Q: The target is RNA pyrophosphohydrolase from Rhodospirillales: MTITKFERRPYRRCVGITLFNKKGQVFVAQRLDQKENAWQMPQGGMEKTETPSEAAIRELEEEIGTADVKILAESKDWHHYDLPSYLADKIWNGRFRGQTQKWFAMEFLGEDTAIKPSDVDKPEFSEWRWVELELLPSLAISFKKAIYQSIAEEFAALANTLRANNF

The starting design is an 84-residue minibinder: GEEEVFRSLDIVLQIPNDPEDILNAFLKVMAEFLRSEGYSSEEMDSAMRKLFKKVYKRYKGFFSDHFTEEELEKKLDEFIKNLN

Backbone model:
């Protein structure tokens, strides 16, 4: 059995953030110039010297303009996806097979007015909203639906706790 | 056709990445398309610049928020110079 050149590529290490408000709803945003009606949670690459939790805080602040948060949980496993084959040699100069992501549930401690994705140094998002956790798979682009389903299942108890506490 | 280029670029934008890596991937997708359409090495400079005007217009928010026009021109020049 021959392992292809593509299959020997490493995954690019990334983090994702499931950001809850006090009502147990989750932050999602649309990327700039996106034609599809798809929404995503904040996410991005790790730097070589960062722990996953350090990267998650940095990525969140870079993308939404605030890090006024408390980490509630870290996902048990890393979640992988492969790049589409027709793009694999064009993204990151062909260095990676895809991405592997560690996910962090966080509680937002600030006011919604502090969330300013358009005011950050390198804006990536055009619009944002709070949604129910259970909607995540339906809102995601196709190659992210499986990860978002897994994350929604893993963090469901946290959402329920926050909903109960906000009463 | 050009429609396939834009579908590919839409997917590139949905992968979390630095703006510079996104731009580089965009340029590679564009160059591969133009070569598949039969453009010669001599024709690539003009063809790339013409196609980039359409790409810039479609993704103006991304480009204008992350790059100056001068930066984009320099990066396009460098990419075209290194195509062969």
């Amino acid at each position: 059995m021959t392992i292809t050149k593509f299959e020997r590529r490493p995954y690019r290490r990334c983090v994702g953030i499931t950001l809850f408000n006090k009502k147990g709803q989750v932050f999602v945003a649309q990327r700039l110039d996106q034609k599809e009606n798809a929404w995503q949670m904040p996410q991005g690459g790790m730097e070589k010297t960062e722990t996953p939790s350090e990267a998650a805080i940095r990525e969140l602040e870079e993308e939404i303009g605030t890090a006024d948060v408390k980490i509630l949980a870290e996902s048990k496993d890393w979640h992988h996806y492969d790049l589409p084959s027709y793009l694999a040699d064009k993204i990151w100069n062909g260095r990676f097979r895809g991405q592997t992501q560690k996910w962090f549930a966080m509680e937002f401690l600030g006011e919604d007015t502090a969330i300013k994705p358009s005011d950050v140094d390198k804006p990536e998002f055009s619009e944002w909203r709070w949604v129910e956790l259970e909607l995540l798979p339906s809102l995601a682009i196709s190659f992210k639906k499986a990860i978002y389903q897994s994350i929604a299942e893993e963090f469901a108890a946290l959402a329920n706790t926050l909903r109960a506490n906000n009463f | 056709g050009e429609e396939e280029v834009f579908r590919s670029l839409d997917i590139v934008l949905q992968i979390p990445n630095d703006p510079e890596d996104i731009l580089n991937a965009f340029l590679k997708v564009m160059a591969e398309f133009l070569r598949s359409e039969g453009y010669s090495s001599e024709e690539m400079d003009s063809a790339m610049r013409k196609l980039f005007k359409k790409v810039y217009k479609r993704y103006k928010g991304f480009f204008s928020d992350h790059f100056t026009e001068e930066e984009l021109e320099k990066k396009l020049d460098e990419f075209i110079k290194n195509l062969n």

Where do they meet?

A: Binder helices 1 and 2 lie against a patch including target Leu87, Lys90, Ile91, Trp92 and Asn93, while helix 4 meets the target loops carrying Asp33 and Pro123. Every binding verdict here is computed from a predicted structure's interface; nothing is measured.

Q: The first trial puts isoleucine in place of Ala25, which rests on target Ile91, and glutamate in place of Arg58, which sits near the likewise positive target Lys35. What happens?

A: The pair is predicted to be very damaging, and no reliable complex emerges. Isoleucine might crowd target Ile91, but neither substitution is tested alone.

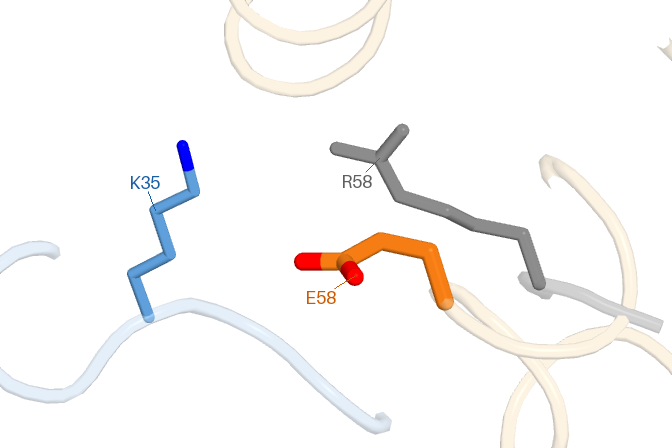
Glutamate in place of Arg58 near target Lys35, with the old side chain gray, the new one orange and target residues blue. Here and below, any dashes link polar atoms that lie close in one sampled model; only those that persist from model to model count as bonds in the text.

Q: What about threonine in place of Gly61, whose backbone hydrogen-bonds to target Asp33?

A: That is predicted to be helpful and is carried forward. Threonine keeps the backbone bond, adds another hydrogen bond to Asp33 and touches target Leu32. Its hydroxyl and methyl groups probably suit this pairing of acidic and nonpolar neighbors.

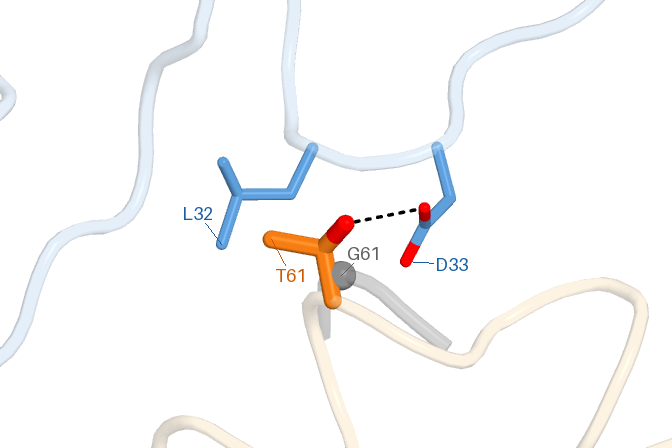
Threonine in place of Gly61, with target Leu32 and Asp33.

Q: And glutamate in place of Ala25, against target Ile91, with aspartate in place of Glu32, which forms a salt bridge with target Lys90?

A: The prediction is severe harm, with no trustworthy arrangement of the chains. Pressing a charge against nonpolar Ile91 could be costly, though this trial cannot separate the substitutions.

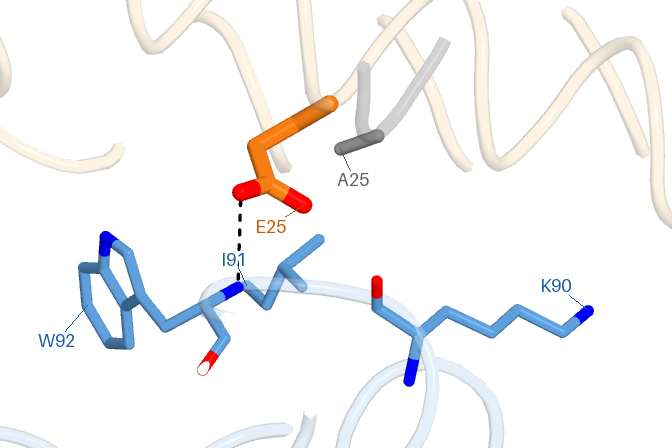
Glutamate in place of Ala25, with target Lys90, Ile91 and Trp92.

Q: Binder Leu13 bonds through its backbone to target Arg31, while binder Lys28 touches target Lys90 and hydrogen-bonds to Asn93. What does aspartate in place of each do?

A: Together they are predicted to be highly damaging. The binder's placement becomes uncertain, leaving no contacts to explain why.

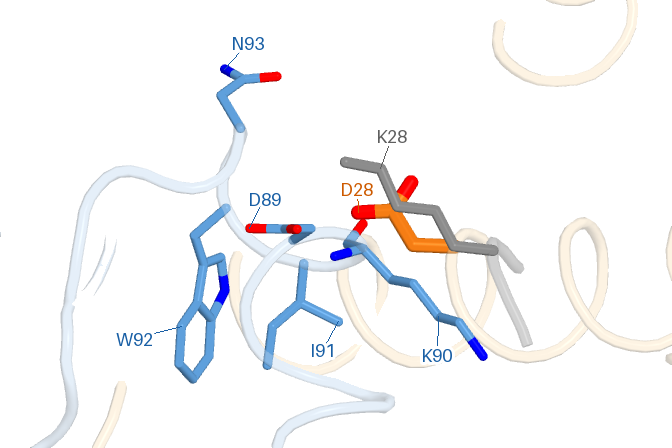
Aspartate in place of Lys28, with target Lys90 and Asn93.

Q: What about aspartate in place of Glu32 alone, opposite target Lys90?

A: It is predicted to be tolerated, without gain, so glutamate stays. The shorter acid keeps the salt bridge. This points to glutamate at binder position 25 as the likelier problem in the earlier pair.

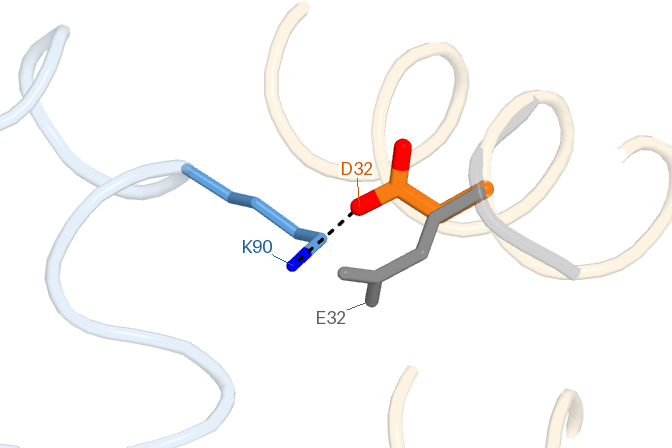
Aspartate in place of Glu32, with target Lys90.

Q: Binder Val29, in helix 2, also leans on target Lys90. How does glycine in its place fare?

A: Glycine is predicted to be very harmful, and no dependable complex forms. Removing the side chain probably sacrifices packing and loosens the helix.

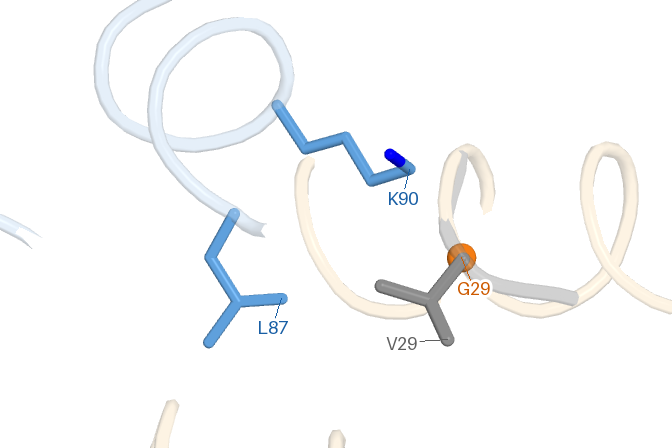
Glycine in place of Val29, laid onto the earlier design's pose, with target Leu87 and Lys90.

Q: And asparagine in place of Lys28, which contacts target Lys90 and Asn93?

A: This is predicted to be strongly advantageous and joins Thr61 in the best design so far. Asparagine keeps both contacts and adds a hydrogen bond to the Lys90 backbone, which a short, neutral amide seems well placed to reach. Elsewhere, binder Ile15 gains target Ile91 and binder Pro16 bonds to target Arg31, while binder Asn17 leaves target Trp92.

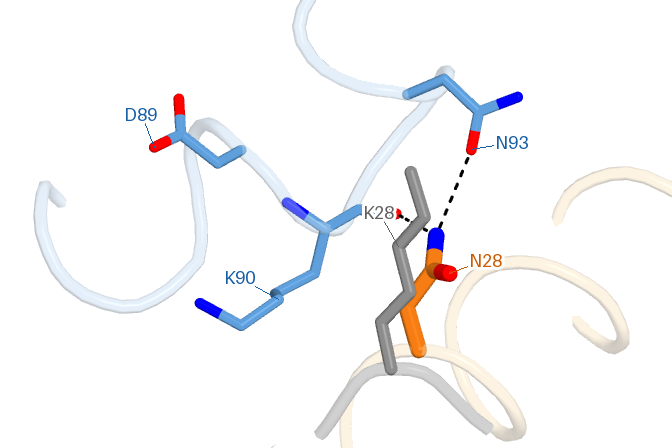
Asparagine in place of Lys28, with target Asp89, Lys90 and Asn93.

Q: In helix 4, what about histidine in place of Phe62, whose backbone bonds to target Asp33?

A: It is predicted to be harmless but no better, and is not kept. The bond persists, probably because it needs no particular side chain.

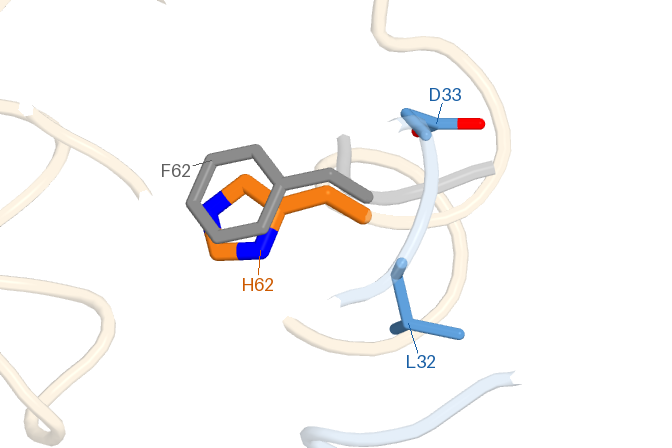
Histidine in place of Phe62, with target Leu32 and Asp33.

Q: The next trial puts glutamate in place of Asp10, which grazes target Lys35, and aspartate in place of Asn28, bonded to target Lys90 and Asn93. The result?

A: Heavy damage is predicted. Binder Glu10 bonds to the backbones of target Lys35 and Glu36, but binder Asp28 trades its partners for target Ile91 and the Trp92 backbone. Aspartate lacks the amide's hydrogen-bond donor, a plausible cause, although the substitutions are not separated.

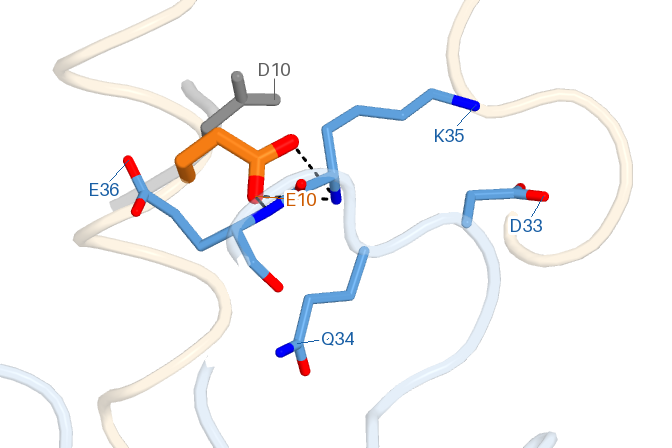
Glutamate in place of Asp10, with target Lys35 and Glu36.

Q: What of valine in place of Ile11, which nestles in helix 1 against target Leu87, Ile141 and Phe143?

A: Valine is predicted to be tolerated, with nothing gained, so isoleucine remains. All those contacts survive, suggesting that this greasy patch accepts a slightly smaller branched residue.

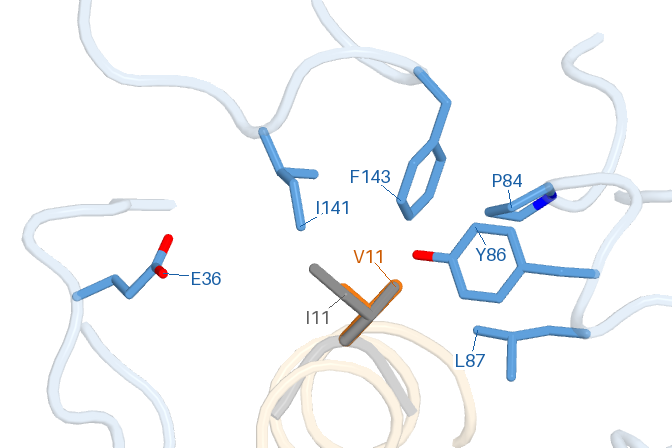
Valine in place of Ile11, with target Leu87, Ile141 and Phe143.

Q: And tyrosine in place of Phe62, with its backbone bond to target Asp33?

A: The predicted effect is neutral, and phenylalanine stays. Tyrosine keeps the bond and also touches target Leu32, but as with histidine, the backbone appears to matter more than the ring.

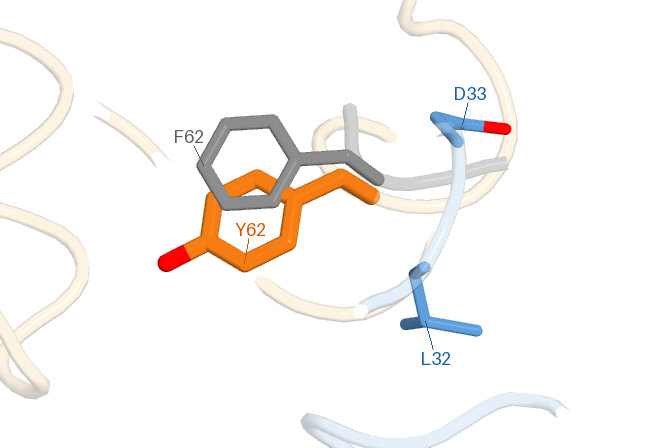
Tyrosine in place of Phe62, with target Leu32 and Asp33.

Q: Binder Leu13 now touches target Asp33 besides bonding to Arg31. What does valine in its place do?

A: It is predicted to be severely harmful, leaving the binder without a credible placement. Valine branches close to the backbone and might distort this end of helix 1, but no contacts are available to confirm that.

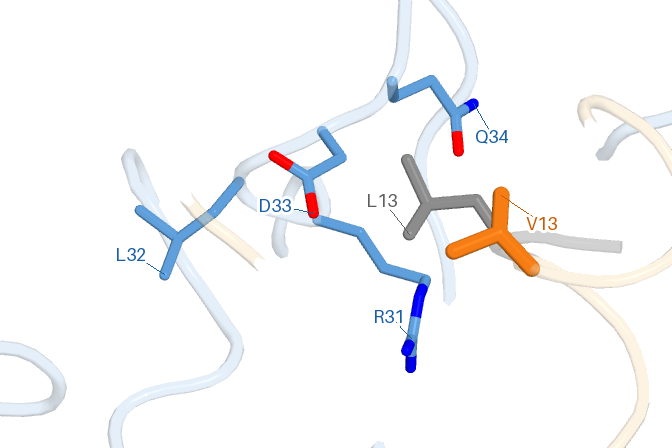
Valine in place of Leu13, with target Arg31 and Asp33.

Q: How about glutamine in place of Asn24, bonded to target Asn93, with leucine in place of Asn28, bonded to target Lys90 and Asn93?

A: The combination is predicted to be very damaging. Glutamine keeps its bond, whereas leucine merely rests on Lys90, and binder Pro16 loses target Arg31 and Trp92. The missing amide at position 28 is the likelier cause, though it is not isolated.

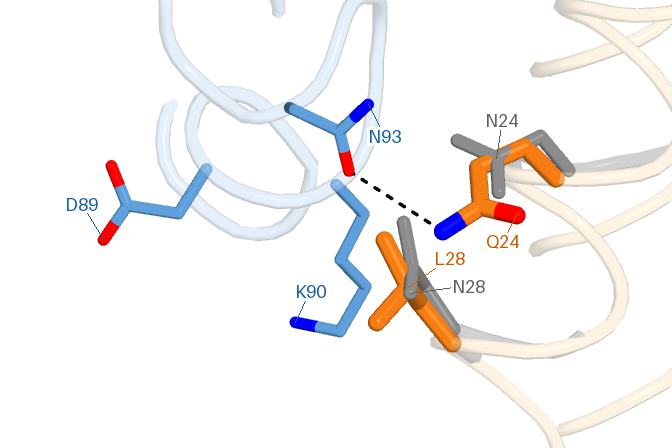
Leucine in place of Asn28 and glutamine in place of Asn24, with target Lys90 and Asn93.

Q: Consider leucine in place of Asp10, at the edge of target Lys35, and glutamate in place of Asn17, a loop residue bonded to target Glu124 and the Gln43 backbone. What follows?

A: They are predicted to be harmless overall, and neither is adopted. Leucine meets target Gln34 and Glu36. Glutamate forms a salt bridge with target Arg12 and bonds to the Gly45 backbone, but approaches target Glu59, so attraction and repulsion may cancel.

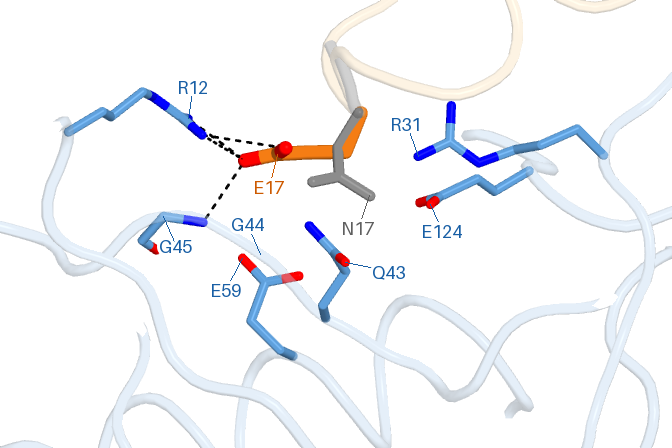
Glutamate in place of Asn17, with target Arg12, Gly45 and Glu59.

Q: What about methionine in place of Gln14, against target Gln34 and Ile141, with asparagine in place of His66, which touches target Lys122 and bonds to the Pro123 backbone?

A: The pair is predicted to be advantageous, and both enter the best design so far. Methionine keeps its neighbors, reaches target Glu36 and gains a backbone bond to target Arg31. Asparagine retains just the Pro123 bond. A flexible nonpolar chain may fit better beside Ile141, but either substitution could be responsible.

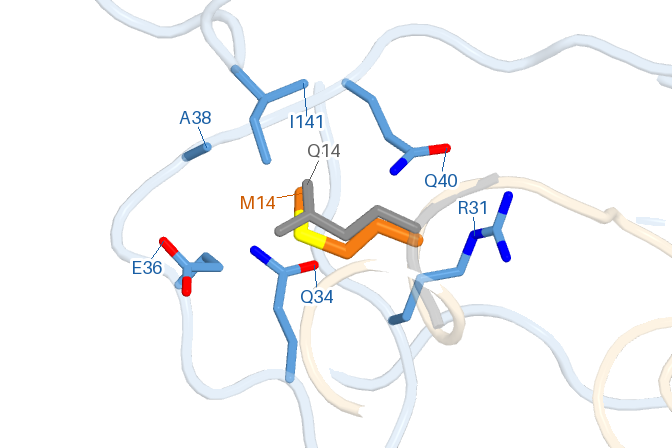
Methionine in place of Gln14, with target Arg31, Gln34, Glu36 and Ile141.

Q: And phenylalanine in place of Ile22, which only brushes target Arg31, with aspartate in place of Thr61, bonded to target Asp33?

A: That is predicted to be harmful. Phenylalanine settles against Arg31, while aspartate keeps the backbone bond but loses threonine's additional one and brings negative charge beside Asp33. Repulsion is a reasonable guess, though the bulky ring may contribute.

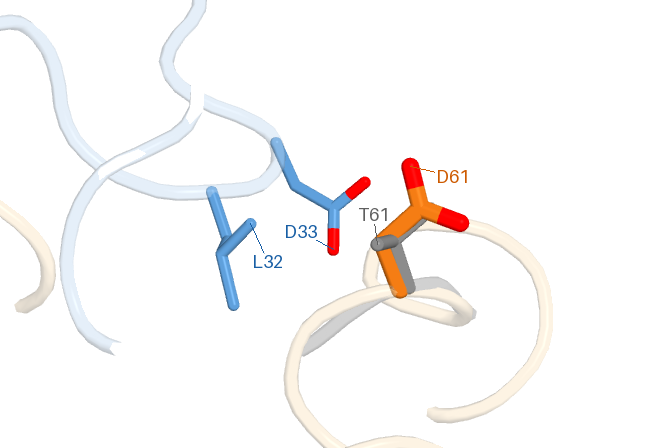
Aspartate in place of Thr61, with target Leu32 and Asp33.

Q: Which design comes out best overall?

A: The one carrying Met14, Asn28, Thr61 and Asn66, which is predicted to bind far better than the start: GEEEVFRSLDIVLMIPNDPEDILNAFLNVMAEFLRSEGYSSEEMDSAMRKLFKKVYKRYKTFFSDNFTEEELEKKLDEFIKNLN

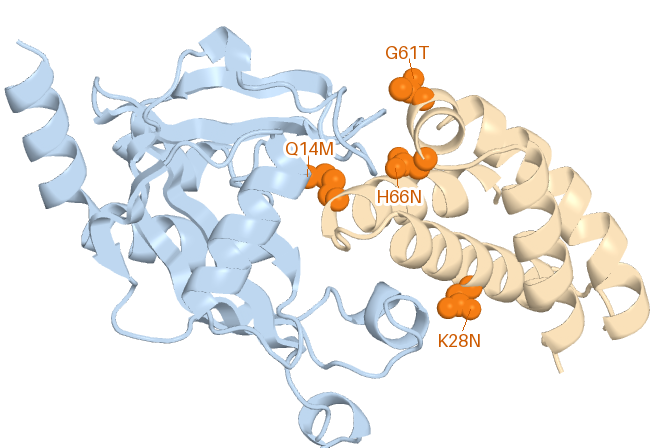
The whole final complex, with the target pale blue, the binder pale orange and side chains that differ from the start as orange spheres.

Q: So what does this target want from a binder?

A: The predictions favor nonpolar side chains at binder positions 11, 12 and 15, covering target Leu87, Ile91 and Phe143. In helix 2, they favor asparagine at 28 to link target Lys90 and Asn93, with alanine at 25, valine at 29 and either acid at 32. Along target Arg31 to Asp33, they favor backbone hydrogen bonds, with leucine retained at binder position 13 and threonine at 61, while 62 accepts different rings. Binder Met14 and Asn66 are favored as a pair.

They disfavor valine at 13 and glycine at 29. Less certainly, because the evidence comes from paired substitutions, they also disfavor bulk or charge at 25, aspartate or leucine at 28, and an acid at 61 facing target Asp33.